User: Which surface does this minibinder cover on its target, a phage head-tail connector protein from Bacillales?

Target sequence: MISNEILEDFKRRLRITHSSENEMITSLLEQSYADIQYKCGHFNLDENIRGKELVLERTRYLYHDAIEYFEERFVNQIHSLGIELSVNGSDDNDTSQLQT

Starting binder, 82 residues: SLSRERLNRFLKLVAEVLAIFSKRLPTKEEVYAQLYEGVKDGAGNFVKLLRFMKRKFFWSPHAQKVIDIMIEVAKQIEKEFQ

Predicted structure:
């Protein structure tokens, strides 16, 4: 799910050096990962740089109590990931009718 | 049916139009200019793809509006190219 590597990447980005919020931050990362996958499709955080970046950025907005601004700011990146995953994804329900 | 290569090209075109018009809605003329060369010989299949993409972007009203304009223009191109 959320690896320690992802948690440490987030903490480095925000210059967080303590561990007192690790459980809370992991929960926010899980929420962000679920939301991005819901909108864009399934992906592996370790294999998709665009997806990872969106999850980290969404979590940063959550952490700073500014989540209402995330989608507007990153709308292009969210659209692009959705399209990328449609091209590369195993879910082709939207495109399978076009290939038959 | 739609080949894998043409599908990928159409999806890339959708991504390009959404990126260009991420902050405002295009006119039909602007969309026509973006779409014509890429879809003129397959506009019917492009319309089918656009309907699927509109459903995928259920969370983005702006994308839905841009896609609706793309659908209108693609239908126009389809009639012209028949």
């Amino acid at each position: 799910m959320i690896s320690n590597e992802i948690l440490e990447d987030f903490k480095r980005r925000l210059r967080i050096t303590h561990s007192s919020e690790n459980e809370m931050i992991t929960s926010l990362l899980e929420q962000s990962y679920a939301d991005i996958q819901y909108k864009c499709g399934h992906f592996n955080l370790d294999e998709n740089i665009r997806g990872k970046e969106l999850v980290l950025e969404r979590t940063r907005y959550l952490y700073h109590d500014a989540i209402e601004y995330f989608e507007e700011r990153f709308v292009n990146q969210i659209h692009s990931l959705g399209i990328e995953l449609s091209v590369n994804g195993s879910d082709d329900n939207d495109t399978s009718q076009l290939q038959t | 049916s739609l080949s894998r290569e043409r599908l990928n090209r159409f999806l890339k075109l959708v991504a390009e139009v959404l990126a260009i018009f991420s902050k405002r809605l295009p006119t039909k003329e602007e969309v026509y200019a973006q779409l014509y060369e890429g879809v003129k010989d397959g506009a019917g299949n492009f319309v089918k793809l656009l309907r699927f993409m509109k459903r995928k972007f259920f969370w983005s009203p702006h994308a839905q509006k841009v896609i609706d304009i793309m659908i209108e223009v693609a239908k126009q191109i389809e009639k012209e190219f028949q």

Reply: It covers a mostly helical surface. The target's Tyr38, Lys39, Glu71, Ile78 and His79 meet the loop after the binder's third helix. The binder's first helix lies along target His79, Ile83 and Val87, while its N-terminus and third helix reach the target's end, from Asp94 to Thr100. All structures and outcomes here are computed predictions, with no binding measurements behind them. Each design is compared with the baseline, meaning the best design so far.

User: What does M53L do in the binder's third helix?

Reply: Predicted binding is stronger, and M53L enters the baseline. Met53 only grazes target Ile83, and Leu53 has no consistent target contact, although binder Arg55 gains a salt bridge to target Asp94. The less flexible leucine may help settle the helix, but its own contacts don't explain the gain.

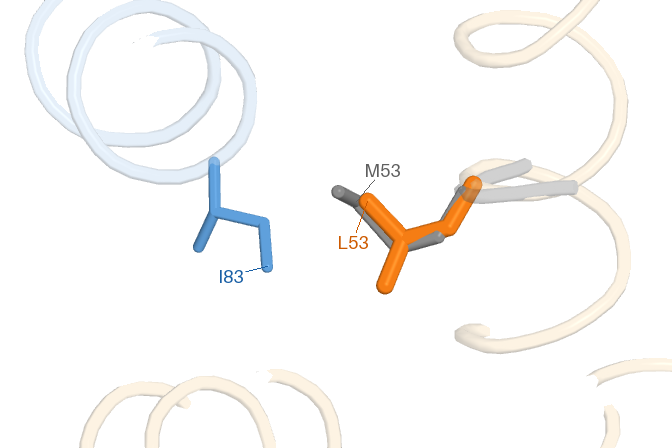
M53L is shown near target Ile83, with the old side chain gray, the new one orange and the target's residues blue. These views use one predicted model apiece and draw its polar contacts as dashes; the discussion ignores those that don't recur across predictions.

User: And L18N, in the first helix?

Reply: This design has weaker predicted binding. Leu18 rests against target His79, whereas asparagine only brushes His79 and Asn76. Binder Leu2 also loses its backbone hydrogen bond to target Leu98. A nonpolar side chain probably covers the histidine ring better than a polar amide, and Leu18 stays.

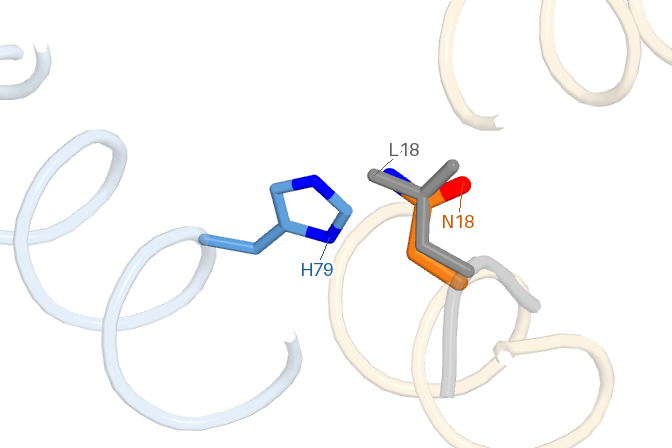
L18N is shown beside target His79.

User: What about L2M, near the N-terminus?

Reply: Predicted binding is about the same, so the baseline keeps Leu2. Methionine preserves the backbone hydrogen bond with target Leu98 but loses leucine's packing against it, while binder Arg4 gains a hydrogen bond to target Gln99. These changes may offset each other.

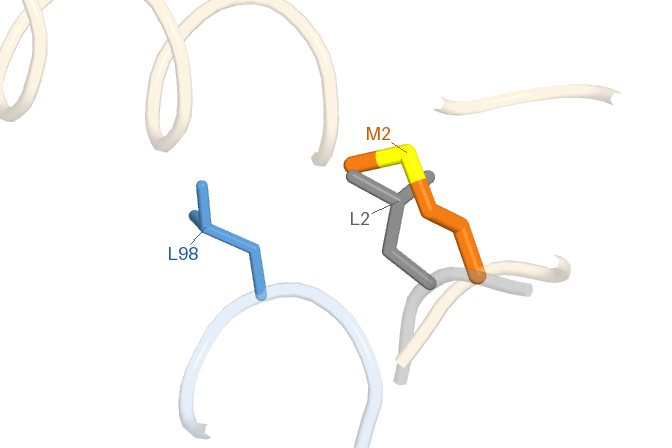
L2M appears with target Leu98.

User: How does R55K, in the third helix, fare?

Reply: It makes little difference to predicted binding and isn't kept. Arg55 forms a salt bridge with target Asp94, while lysine, despite the same charge, finds no lasting partner. The backbone bond between binder Leu2 and target Leu98 also goes, suggesting that neither link is essential.

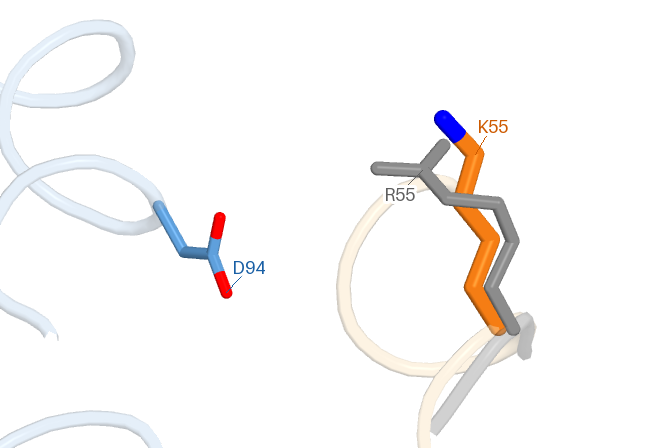
R55K is drawn next to target Asp94.

User: What happens with W59F, in the loop after that helix?

Reply: Binding is predicted to be far weaker, so Trp59 stays. It nestles against target Lys39, Glu71, Ile78 and His79 and donates a hydrogen bond to the Lys39 backbone. Phenylalanine is smaller and lacks the ring NH, which may explain the loss. This design has no reliably predicted placement, so its contacts can't be described.

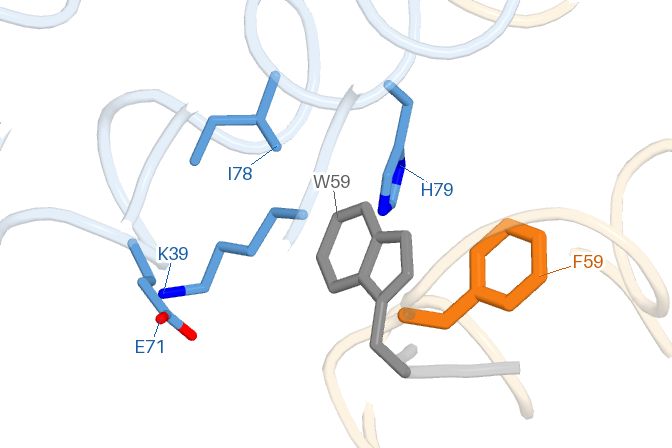
W59F is shown with target Lys39, Glu71, Ile78 and His79.

User: And K23H, in the loop after the first helix?

Reply: Predicted binding holds roughly level, and Lys23 stays. Its salt bridge with target Glu72 gives way to histidine packing against the same residue. Binder Ser1 loses its packing with target Thr100, and binder Leu2 its backbone bond to target Leu98, with no evident net cost.

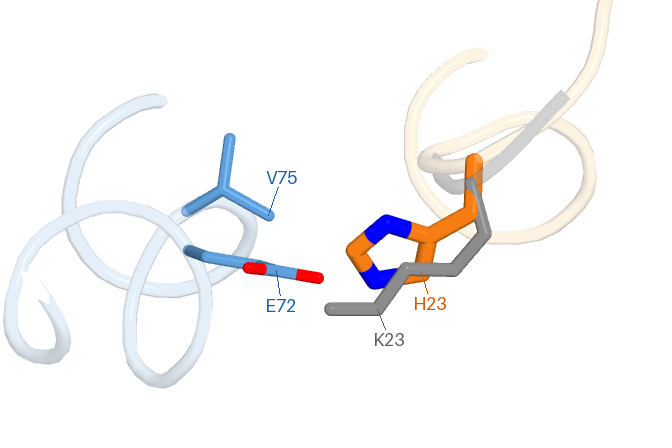
K23H appears near target Glu72 and Val75.

User: What does K56H do at the end of the third helix?

Reply: It gives weaker predicted binding and is set aside. In the baseline, Lys56 only skims target Lys39, Ser86 and Asp94. Histidine hydrogen-bonds to the target backbone at Lys39, Cys40 and Gly82 and lies against Cys40, Gly82 and Ser86. However, binder Leu2 loses its backbone bond to target Leu98, binder Leu7 its packing with target Gln99, and binder Arg55 its salt bridge to target Asp94. The local gains may come at the expense of the wider fit.

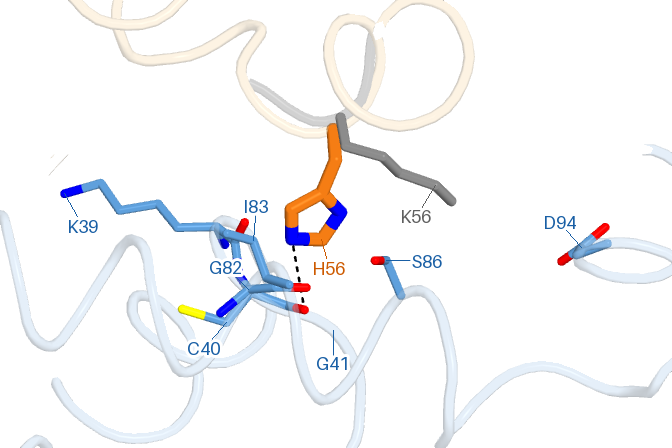
K56H is shown among target Lys39, Cys40, Gly82, Ser86 and Asp94.

User: How does W59E turn out?

Reply: Predicted binding is much weaker, and the replacement is dropped. The design can't be placed on the target with any certainty. A short, negatively charged glutamate is probably a poor substitute for the broad ring that lies against target Lys39, Ile78 and His79, and target Glu71 might also repel it.

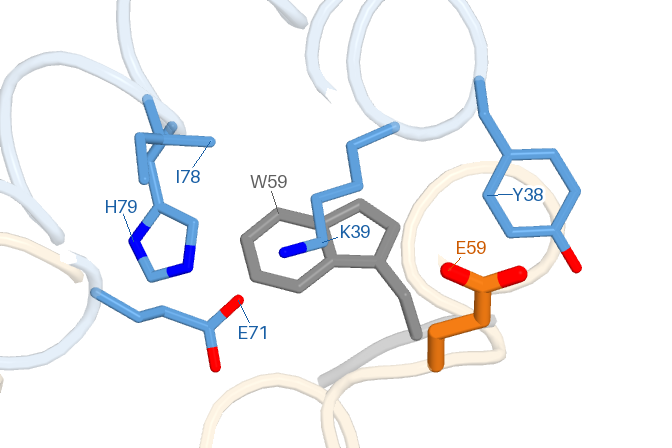
W59E, laid onto the baseline's pose, is shown with target Tyr38, Lys39, Glu71, Ile78 and His79.

User: Back near the N-terminus, how does L2I compare?

Reply: Predicted binding is essentially unchanged, and Leu2 remains. Isoleucine trades leucine's packing and backbone bond with target Leu98 for glancing contact with Leu98 and Gln99, and binder Trp59 loses its packing with target Glu71. As with methionine, the exact side-chain shape seems to matter little.

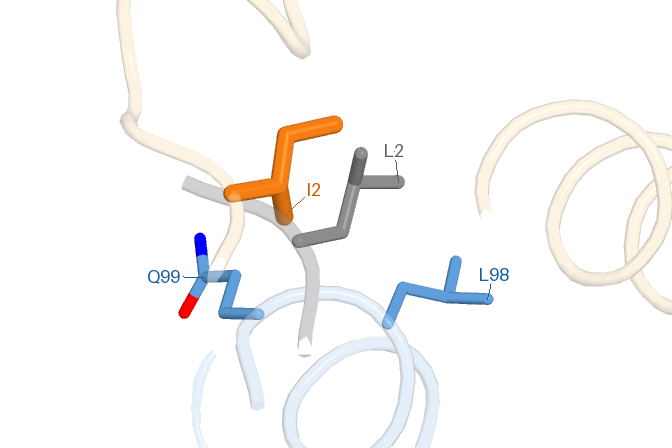
L2I is drawn beside target Leu98 and Gln99.

User: And S1Q, at the first residue?

Reply: There is no clear change in predicted binding, so Ser1 stays. Both residues lie against target Thr100, but only serine hydrogen-bonds to its backbone. A bond between two chain ends, which are often mobile, probably contributes little.

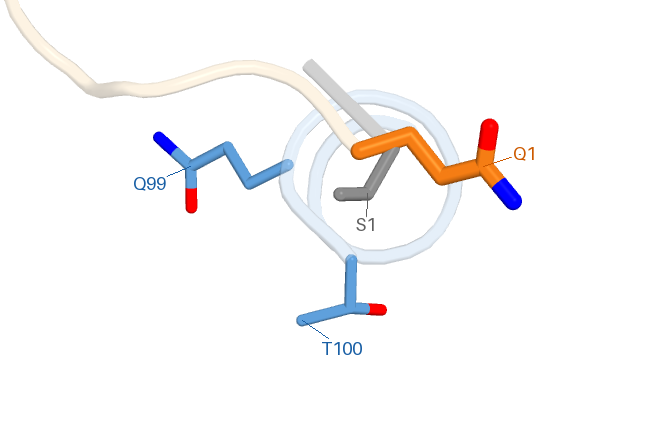
S1Q appears with target Gln99 and Thr100.

User: What about L11A, in the first helix?

Reply: Predicted binding is far stronger, and L11A joins M53L in the baseline. Leu11 touches target Ile83 and Val87, while alanine keeps only Val87. Its neighbors gain contacts, though: binder Arg4 hydrogen-bonds to the backbone of target Val87, binder Leu7 settles against that valine, and binder Val14 meets target Ile83. The salt bridge from binder Arg55 to target Asp94 is lost. Leucine may act as a spacer here, with alanine's single methyl group letting more of the helix reach the target.

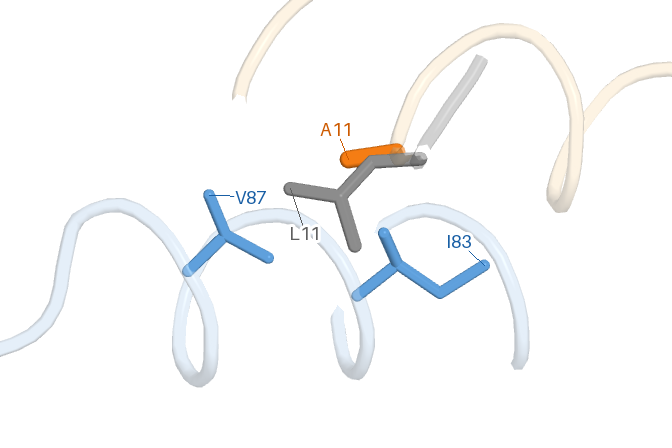
L11A is shown facing target Ile83 and Val87.

User: What does K23D do?

Reply: It leaves predicted binding about where it is and isn't adopted. In this baseline Lys23 only brushes target Glu72, and aspartate has no persistent target contact. Since both histidine and a reversed charge are tolerated, this position seems peripheral. Elsewhere, binder Lys56 swaps a salt bridge with target Asp94 for contacts with target Cys40, and binder Lys48 takes over from Phe52 against target Leu98.

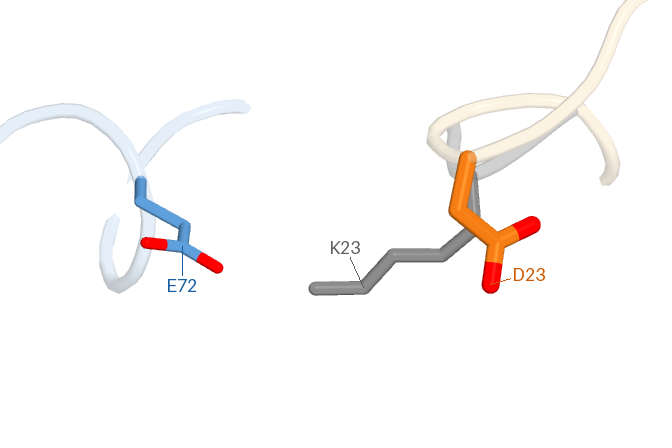
K23D is drawn near target Glu72.

User: How does S1A fare?

Reply: Predicted binding is comparable, and the baseline retains serine. Alanine rests against target Thr100 just as serine does, so the hydroxyl appears dispensable, in keeping with the glutamine result.

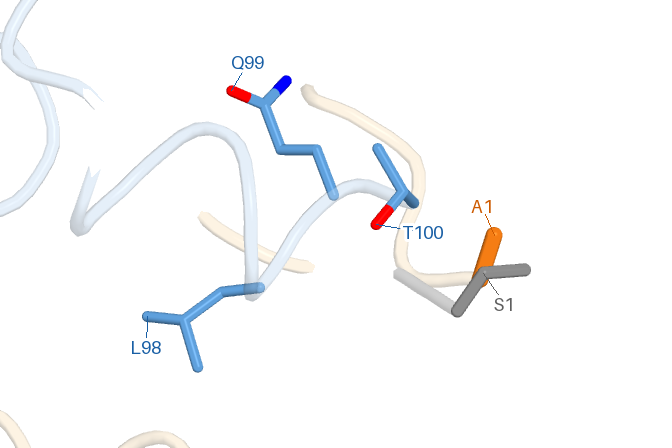
S1A is shown with target Leu98, Gln99 and Thr100.

User: What does W59F do with Ala11 in place?

Reply: The result is weaker predicted binding, and Trp59 is retained. Phenylalanine touches target His79 and Ile83 but lacks tryptophan's hydrogen bond and its packing with target Lys39, Glu71 and Ile78. Binder Phe57 shifts from target Ile83 to Ile78 and Gly82, and binder Ala15 meets target Ser80. Meanwhile, binder Leu18 comes off target His79, and binder Phe58 off target Tyr38. The smaller ring seems to rearrange the whole patch without making up for tryptophan.

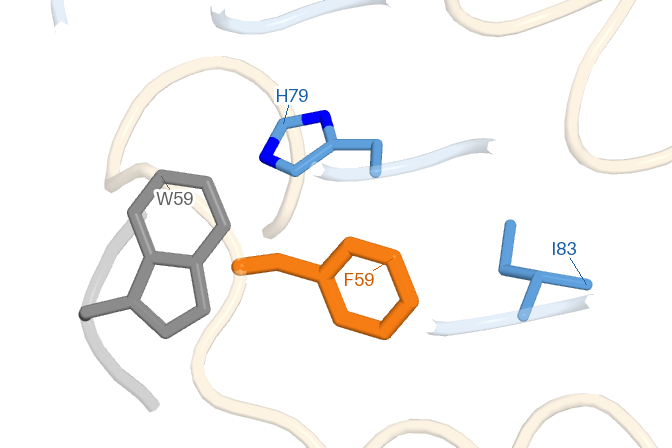
W59F appears with target His79 and Ile83, with the old binder laid onto the new pose.

User: And R4M, early in the first helix?

Reply: Predicted binding stays similar, so Arg4 remains. Arginine hydrogen-bonds to target Gln99 and the Val87 backbone, whereas methionine only grazes target Val87 and Asn88. Binder Lys56 gains a hydrogen bond to the backbone of target Cys40 and packing with Cys40 and Gly82, which may compensate.

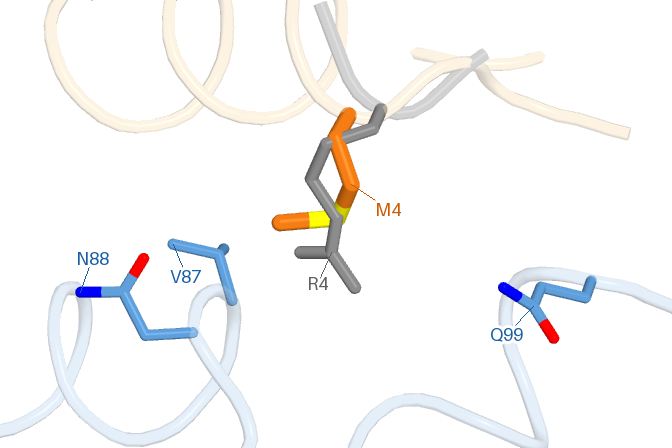
R4M is drawn beside target Val87, Asn88 and Gln99.

User: What happens with F57L, just after the third helix?

Reply: This replacement makes predicted binding stronger and is carried forward with M53L and L11A. Phe57 lies against target His79 and Ile83. Leucine keeps only the His79 contact, and binder Ser60 now also presses against that histidine. A smaller nonpolar side chain may let the loop sit more snugly around it.

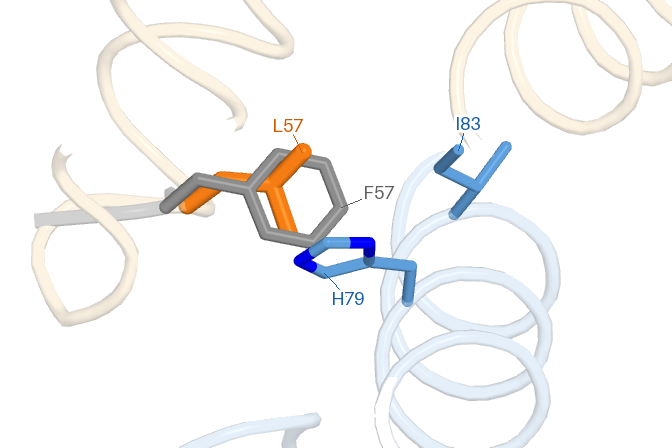
F57L is shown next to target His79 and Ile83.

User: How does W59N compare?

Reply: Binding is predicted to be much weaker, leaving the baseline as it is. Asparagine only skims target Lys39, losing tryptophan's hydrogen bond and its packing with target Glu71, Ile78 and His79. The amide can donate a hydrogen bond, but it is probably too small to span this site.

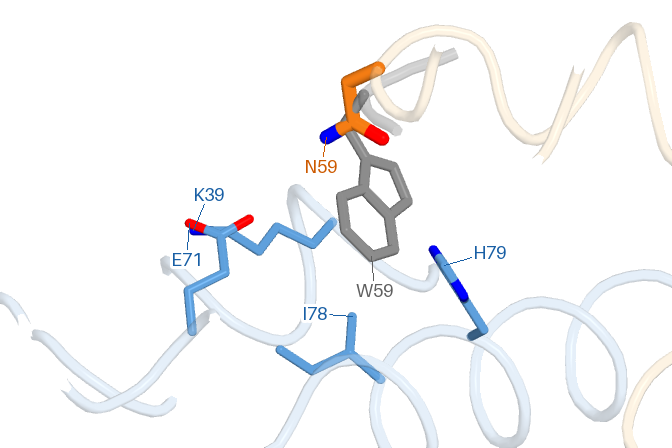
W59N appears among target Lys39, Glu71, Ile78 and His79.

User: What about R4K?

Reply: Predicted binding is much the same, and lysine isn't kept. It preserves the charge but loses arginine's hydrogen bonds to target Val87 and Gln99, making only slight contact with the latter. Together with the methionine result, this suggests that those bonds add little.

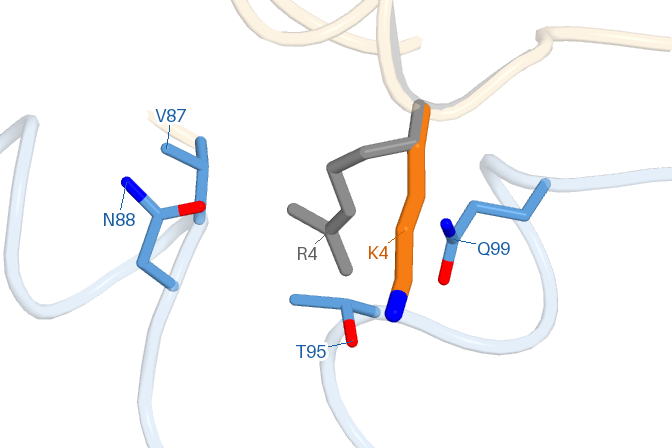
R4K is shown near target Val87, Asn88, Thr95 and Gln99.

User: And W59F with Leu57 in place?

Reply: Predicted binding is far weaker, so tryptophan stays. Phenylalanine again lies against target His79 and Ile83, giving up Lys39, Glu71 and Ile78. Binder Leu57 moves from target His79 to Gly82 and Ile83, and His79 also loses its packing with binder Leu18 and its hydrogen bond with binder Ser60. Tryptophan probably helps position these neighbors as well as making its own contacts.

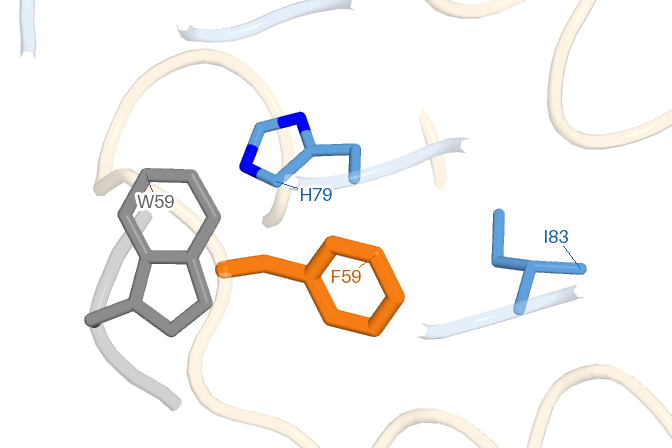
W59F is drawn with target His79 and Ile83, with the old binder laid onto the new pose.

User: Which design is best overall?

Reply: L11A/M53L/F57L, which has far stronger predicted binding than the starting design and a confidently modelled interface.

Its sequence: SLSRERLNRFAKLVAEVLAIFSKRLPTKEEVYAQLYEGVKDGAGNFVKLLRFLKRKLFWSPHAQKVIDIMIEVAKQIEKEFQ

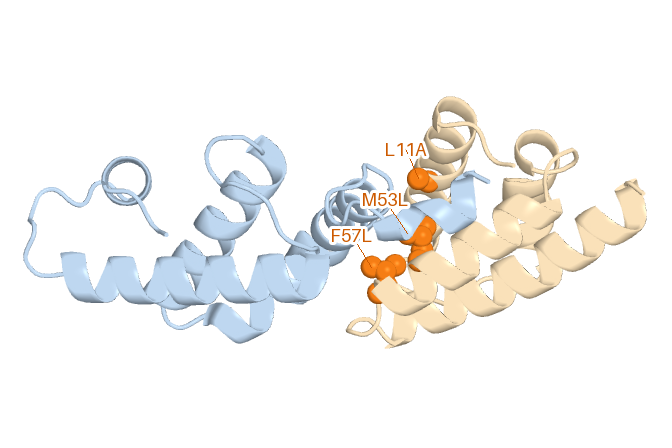
The whole complex is shown with the target pale blue, the binder pale orange and the L11A/M53L/F57L side chains as orange spheres.

User: What does this target want from a binder?

Reply: Above all, the predictions favor tryptophan at binder position 59, bonded to the backbone of target Lys39 and lying against Glu71, Ile78 and His79. Phenylalanine, asparagine and glutamate all weaken predicted binding there. The favored design also surrounds target His79 with binder Leu18, Leu57, Ser60 and Ala63. Leucine is preferred to asparagine at 18 and to phenylalanine at 57.

Facing target Ile83 and Val87, the predictions favor a small alanine at binder position 11, apparently so that binder Leu7 and Val14 can pack. They also prefer leucine to methionine at 53, for unclear reasons, and lysine to histidine at 56. Binder positions 1, 2, 4, 23 and 55 tolerate the replacements tried. The predictions argue against shrinking Trp59, making position 18 polar, putting bulk at 11 or 57, and gaining local contacts at the cost of the wider fit.